The target is a fimbrial protein from Acinetobacter.

Target sequence: MFYKNCSIAVISSLLFIGMAHANTGTITFNGALTSATCDVDIAGAASPTVTLPTLSINQLTAAAATAGTTGFTMSLSGCTGVDGKSVAAFFELGATVDASTGRLINTASTDAATNVQLQILDTDRTTPVAVGNTTQLSNNKFTNFANGASSLELPYAVRYYATGATTAGNVNSSVVYSLIYK

Starting minibinder: QSISLTKKAELLLVEIGDYEYKGKEYEADVLVRVQPNKDGSVKLLAELIIIIRIEGKAVNPFEISKEFNTFEELEKYVEEQKEEAKKLIKKLN

Backbone model:
């Protein structure tokens, strides 16, 4: 078409960059970018701590053995801007994360158990989450908000993971997370 | 025996394409962090992320946190990343 390939086409493009195009594309995109947020409650605490059962090392005798799967449900509430969206936790890289395995390092300060890490499980409570890894963006389960909903539950879990024959002792760790919407 | 959890942020994932090149599958996304400023405006911080889905390995060659003042600027950036993702995927092979 002649006008697409000439000076008139350039002028038309500039006119479409104006208020009409910006408003139409901006409105759709703005809804996605400006308003999605939820409050999170885990075990009813502002700084939540999830307690795992104390287990015998007999359950963790060799590399890749797992035990003590413990649920921690993120209760999302007061959610705004979430219509038509889905949500997951994104477990962040940090000092407590073994980046090569995506598991959490035992940071116990006294009587630390050895050859054990903590593994986060997705909302099926069976699929491992690679903590600190952007493969979470494609591999992890995103849960849909029901239309008009302002709340949602994400039933994650954590378990002991043996990296070898474990020794008795304390196991503690931490993780930073964000909520990610799509 | 315990794990403690701390919330950091709200993130928006904008899927911009699925690509196939030389028998490998790639997923390209823009991850957006929306942060309020003191004056009630927002900072829009965007990062292009490319993931090889077959091997589970993350590759993110566009490690650029880019700030935008308007959603129009961010929308243009996201659209541009569709073509930049194709170029980068070719360079990875």
């Amino acid at each position: 078409m002649f006008y697409k390939n000439c000076s008139i086409a350039v002028i038309s493009s500039l006119l479409f960059i104006g208020m009409a195009h910006a408003n139409t594309g901006t409105i759709t995109f703005n809804g996605a970018l400006t308003s999605a947020t939820c409050d999170v409650d885990i075990a009813g605490a502002a700084s939540p701590t999830v307690t795992l059962p104390t287990l015998s090392i007999n359950q963790l005798t060799a590399a890749a053995a797992t035990a003590g799967t413990t649920g921690f449900t993120m209760s999302l509430s007061g959610c705004t801007g979430v219509d038509g969206k889905s949500v997951a936790a994104f477990f962040e890289l940090g000092a407590t994360v073994d980046a090569s395995t995506g598991r959490l390092i035992n940071t116990a300060s006294t009587d630390a158990a050895t050859n054990v890490q903590l593994q986060i499980l997705d909302t099926d409570r069976t699929t491992p989450v690679a903590v600190g890894n952007t493969t979470q963006l494609s591999n992890n389960k995103f849960t849909n908000f029901a239309n008009g909903a302002s709340s949602l539950e994400l039933p994650y879990a954590v378990r002991y993971y043996a990296t070898g024959a474990t020794t008795a002792g304390n196991v503690n760790s931490s993780v930073v997370y964000s909520l990610i919407y799509k | 025996q315990s794990i403690s959890l701390t919330k950091k942020a709200e993130l928006l994932l904008v899927e911009i394409g699925d690509y196939e090149y030389k028998g490998k599958e790639y997923e390209a996304d823009v991850l957006v962090r929306v942060q309020p400023n003191k004056d009630g405006s927002v900072k829009l911080l965007a990062e292009l992320i490319i993931i090889i889905r077959i091997e589970g390995k993350a590759v993110n060659p566009f490690e650029i946190s880019k700030e935008f003042n308007t959603f129009e600027e961010l929308e243009k950036y996201v659209e541009e990343q569709k073509e930049e993702a194709k170029k980068l995927i070719k360079k990875l092979n």

All structures, and the effects of every replacement, are inferred from computational predictions rather than measured.

## Variant 1: L12R

The starting design is the first template, the best design so far. Its L12, in strand 2, rests against target A32 and L33. With L12R, predicted binding deteriorates sharply. The arginine only grazes target residues L33 to A36, the binder shifts, and its L13 loses a backbone hydrogen bond to target Y181. A charge probably suits this nonpolar contact poorly.

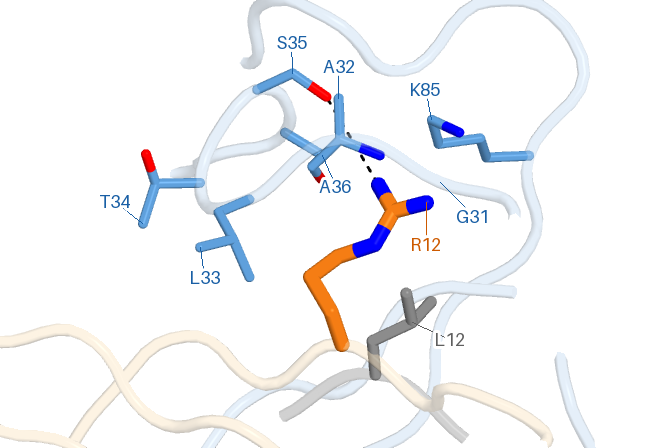
L12R near target A32, L33 and A36, with the old side chain gray, the new one orange and target residues blue. Throughout, dashed lines are the polar contacts of just the one model drawn; the text counts only contacts that most of the models share.

## Variant 2: T6S/A9T/E10D

Binder T6, in strand 1, pairs its backbone with target V175 and Y177, while the backbone of loop residue A9 bonds to target S178 and L179. In strand 2, E10 hydrogen-bonds to target T37 and Y181. Edited by T6S/A9T/E10D, the binder is predicted to bind more strongly and becomes the template. These contacts persist, and T9 adds a side-chain hydrogen bond to target S178. That may help, but no replacement is tested alone.

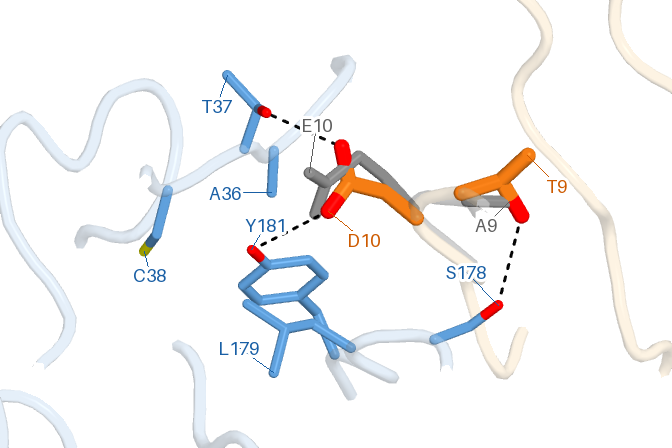
E10D and A9T with target T37, S178, L179 and Y181.

## Variant 3: L11K/L12N/L31G

In binder strand 2, L11 contacts target F90, S178 and I180, and L12 meets target Y181; L31, in strand 3, brushes target L137 and I180. Introducing L11K/L12N/L31G greatly lowers predicted affinity. No reliable bound arrangement emerges, plausibly because losing three leucines weakens the interface or the binder's own fold.

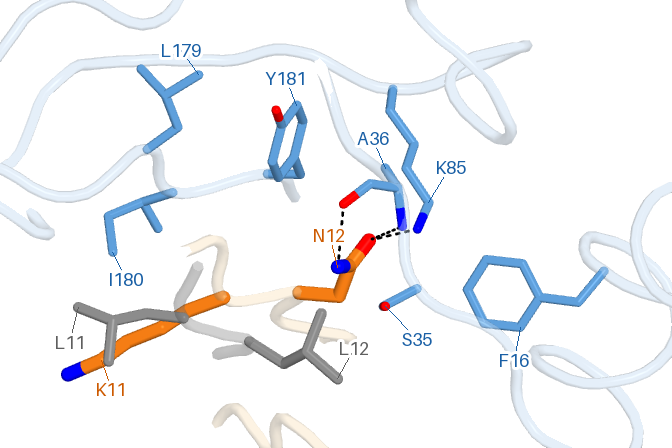
L11K and L12N with target A36, I180 and Y181.

## Variant 4: S2F/R33I/A58L

Binder S2 (strand 1) hydrogen-bonds to target N172, R33 (strand 3) forms a salt bridge with target E92, and A58 (strand 5) grazes target T134. With S2F/R33I/A58L, modelled binding falls far below the template's. F2 lies against target T49 and N172, but I33 and L58 find no lasting partner and the binder shifts. The three effects cannot be separated.

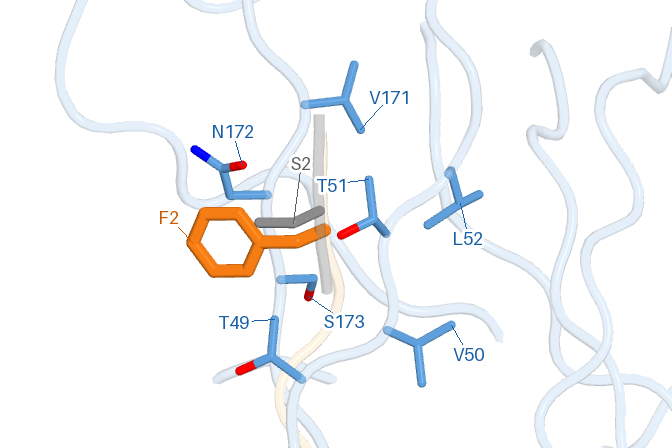
S2F with target T49, V171, N172 and S173.

## Variant 5: S4T/D10S/R33F

Binder S4, in strand 1, pairs with the backbone of target S173 and V175. Binder D10 bonds to target T37 and Y181, and R33 to target E92 and S178. Given S4T/D10S/R33F, the binder is expected to bind much less strongly. It cannot be placed with confidence; losing the polar contacts of D10 or R33 is one possible cause.

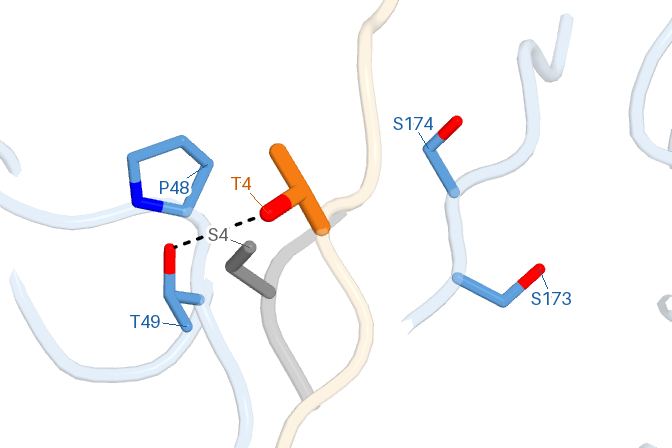
S4T with target P48, T49, S173 and S174.

## Variant 6: L31W

Binder L31 makes light contact with target L137 and I180. Introducing L31W sharply lowers computed affinity. The tryptophan reaches target L137 and K182, but the binder moves, parting L11 from target S178, L13 from target I180 and I3 from target V158. The indole seems too bulky for this space.

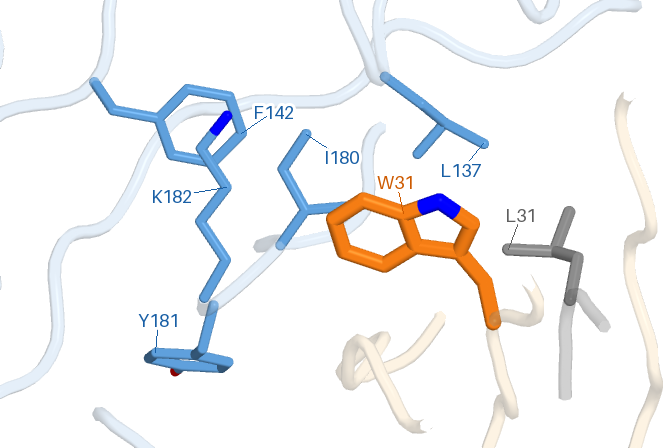
L31W with target L137, I180 and K182.

## Variant 7: L12F

In this template, L12 leans on target Y181. With L12F, predicted binding holds about steady, and the replacement is not kept. Phenylalanine retains that contact and adds target A36. Set beside L12R, this suggests that nonpolar character matters more here than exact shape.

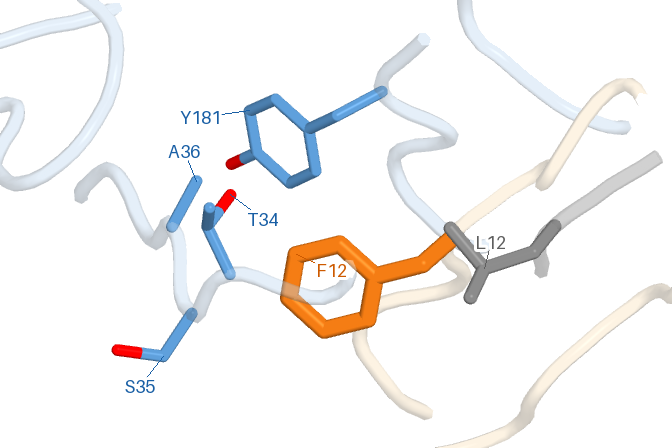
L12F with target A36 and Y181.

## Variant 8: R33E

Binder R33 forms a salt bridge with target E92 and a hydrogen bond with target S178. Edited by R33E, the binder is predicted to bind more strongly and becomes the template. E33 itself has no persistent target contact. Elsewhere, binder V14, E27 and V34 gain contacts with target F29, S138 and S35 respectively, while binder I3 and L11 lose some packing. The benefit may be indirect, since the local contacts do not explain it.

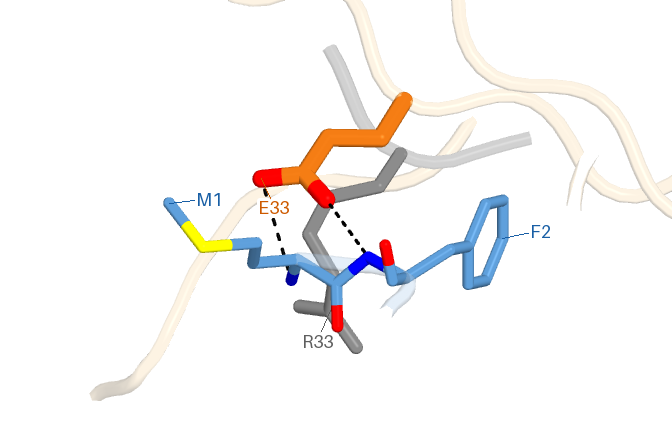
R33E near target M1 and F2, with the old binder laid onto the new pose.

## Variant 9: S4T/R53F/A58I

Binder S4 pairs with target S173 and V175, loop residue R53 skims target S138, and A58 rests on target T134. Introducing S4T/R53F/A58I greatly lowers predicted affinity. T4 and I58 keep their partners, and F53 grazes target T134. The binder shifts, however, and its V14, E27 and I49 lose target F29, S138 and L137 respectively, which may underlie the decline.

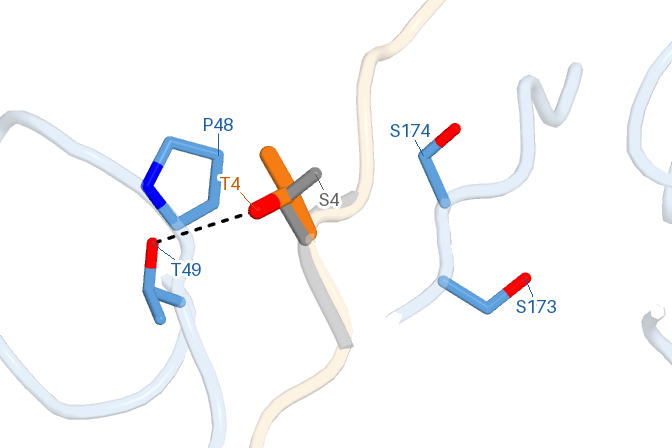
S4T beside target P48, T49, S173 and S174.

## Variant 10: A58I/N60M/K86E

Binder A58 touches target T134, whereas N60, in a loop, and K86, in the helix, have no regular target partner. With A58I/N60M/K86E, modelled binding deteriorates versus the template. I58 moves to target T135, M60 stays unengaged and E86 brushes target H21. The binder shifts and its I51 leaves target S138. Bulk at position 58 is a possible but unisolated cause.

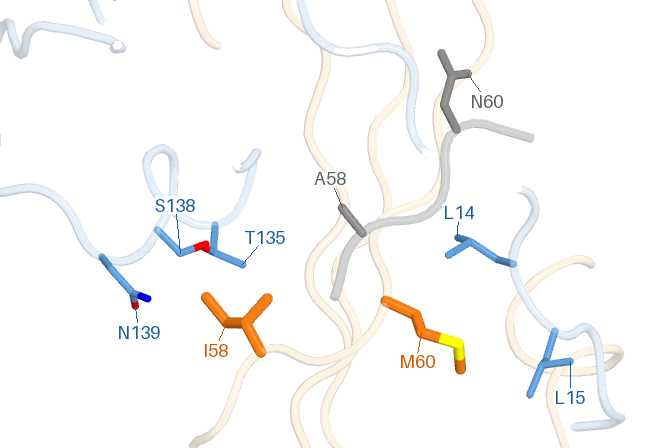
A58I and N60M near target T135, S138 and N139, with the old binder laid onto the new pose.

## Variant 11: S4T

Binder S4 holds target S173 and V175 through its backbone. Given S4T alone, the binder is expected to bind about as strongly, and the template stays. Threonine preserves the pairing and adds a hydrogen bond to target T49. The earlier losses involving S4T therefore probably depend on the accompanying replacements.

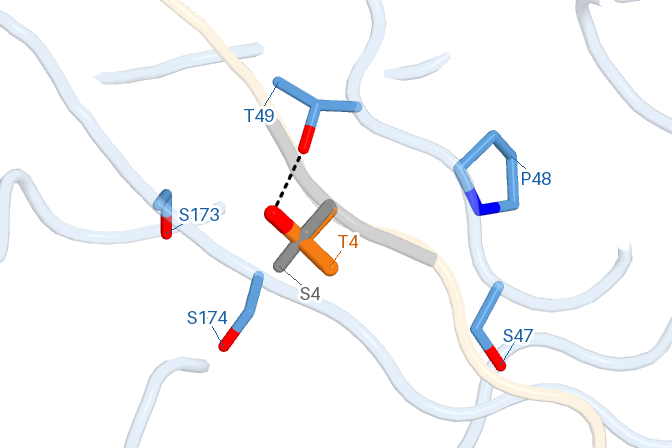
S4T with target S47, T49 and S173.

## Variant 12: L11F

Binder L11 sits against target I180 and pairs with the backbone of target L179 and Y181. Introducing L11F roughly maintains predicted affinity, leaving the template unchanged. The ring adds contact with target S178, perhaps offset as binder V14 and L31 lose target F29 and L137.

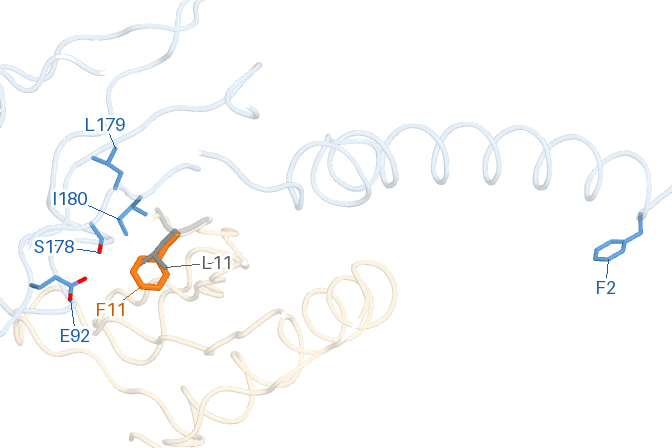
L11F with target S178, L179 and I180.

## Variant 13: E33A

Binder E33 has no lasting partner on the target. With E33A, computed binding deteriorates. Alanine touches target F2, while binder L12 loses target L33. Glutamate again fares better, possibly through longer-range electrostatics or an effect on the binder's own sheet.

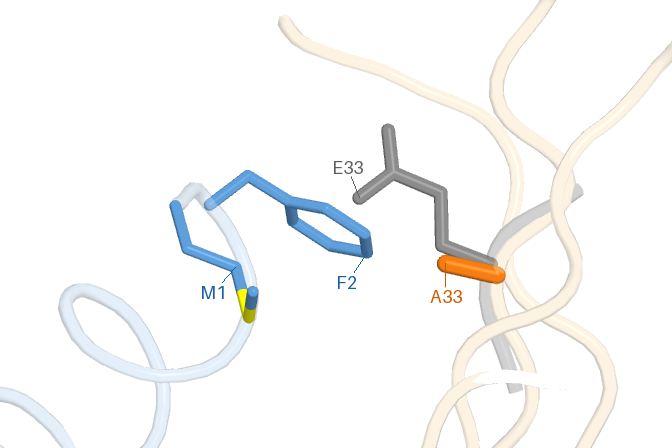
E33A with target M1 and F2.

## Variant 14: E75D

E75, in the binder's helix, lies against target F29 and L33. Edited by E75D, the binder is predicted to bind about as strongly, and the template stays. The binder shifts and the shorter aspartate keeps only target L33, so this residue's reach to target F29 appears dispensable.

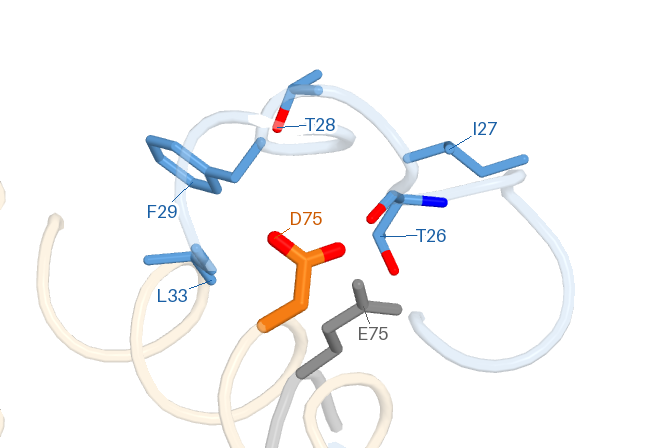
E75D with target F29 and L33.

## Variant 15: E27L/E33S/L74F

In binder strand 3, E27 hydrogen-bonds to target S138 and E33 is unengaged; helix residue L74 contacts target L33. Introducing E27L/E33S/L74F lowers predicted affinity. L27 merely grazes target S138, S33 stays free and F74 retains target L33. The binder shifts, its E15 loses a salt bridge to target K182, and its V14 and E75 leave target F29. Any of the replacements could contribute.

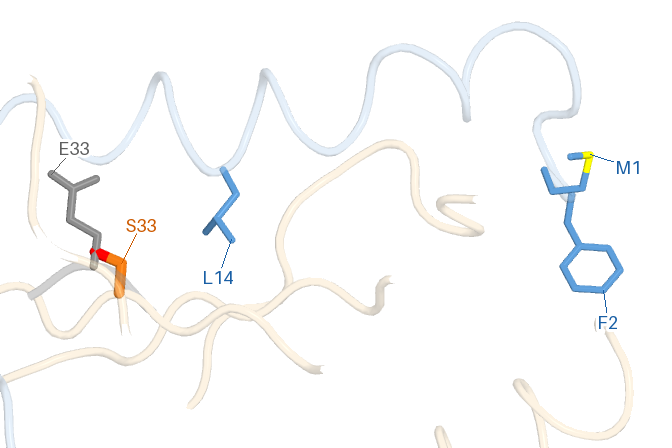
E33S with target M1, F2 and L14.

## Variant 16: L5E/D10Q/I49M

Binder L5, in strand 1, nestles among target I42, F72, V175 and Y177. Binder D10 bonds to target T37 and Y181, and I49, in strand 4, meets target T134 and L137. With L5E/D10Q/I49M, predicted binding deteriorates steeply. No dependable complex emerges. Burying a carboxylate in the hydrophobic pocket is a likely cause, though it is not tested alone.

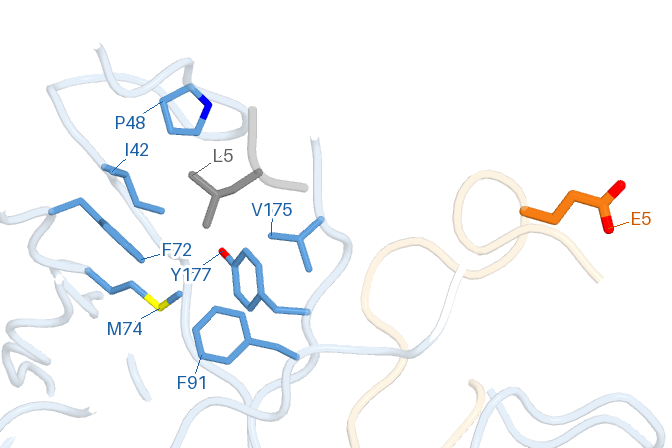
L5E among target I42, F72, V175 and Y177, with the variant laid onto the earlier design's pose.

## The resulting design

The best design is variant 8, which carries T6S/A9T/E10D/R33E and is predicted to bind better than the start.

Final sequence: QSISLSKKTDLLLVEIGDYEYKGKEYEADVLVEVQPNKDGSVKLLAELIIIIRIEGKAVNPFEISKEFNTFEELEKYVEEQKEEAKKLIKKLN

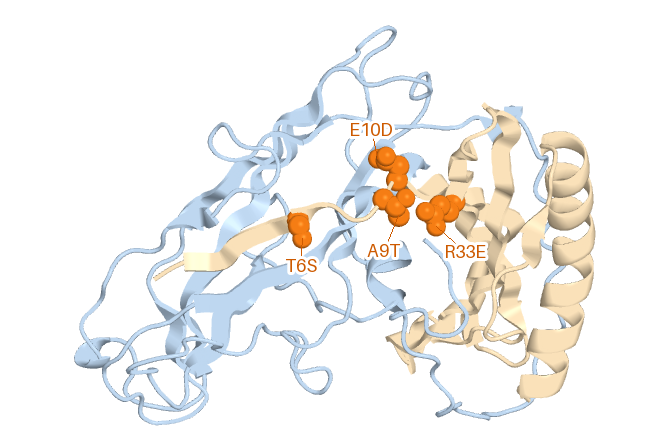
The final complex, with the target pale blue, the binder pale orange and side chains that differ from the start as orange spheres.

## What the target wants

The predictions favor a binder whose first thirteen residues form an extended run of backbone hydrogen bonds, chiefly along target V171 to Y181. Within that run, hydrophobic I3, L5 and L13 meet nonpolar target side chains, and D10 bonds to target T37 and Y181. Binder positions 11 and 12 accept leucine or phenylalanine, and position 4 serine or threonine.

Around this core, the favored design covers target F29 and L33 with its helix and strand 2, and links E15 and E27 to target K182 and S138. Binder position 31 does better with leucine than tryptophan, and position 33 better with glutamate than arginine or alanine, despite making no steady contact.

The predictions most clearly disfavor arginine at binder position 12 and a bulky ring at 31. Charges at 5 or 11 and larger side chains at 58 also look unfavorable, although that evidence comes only from combined replacements.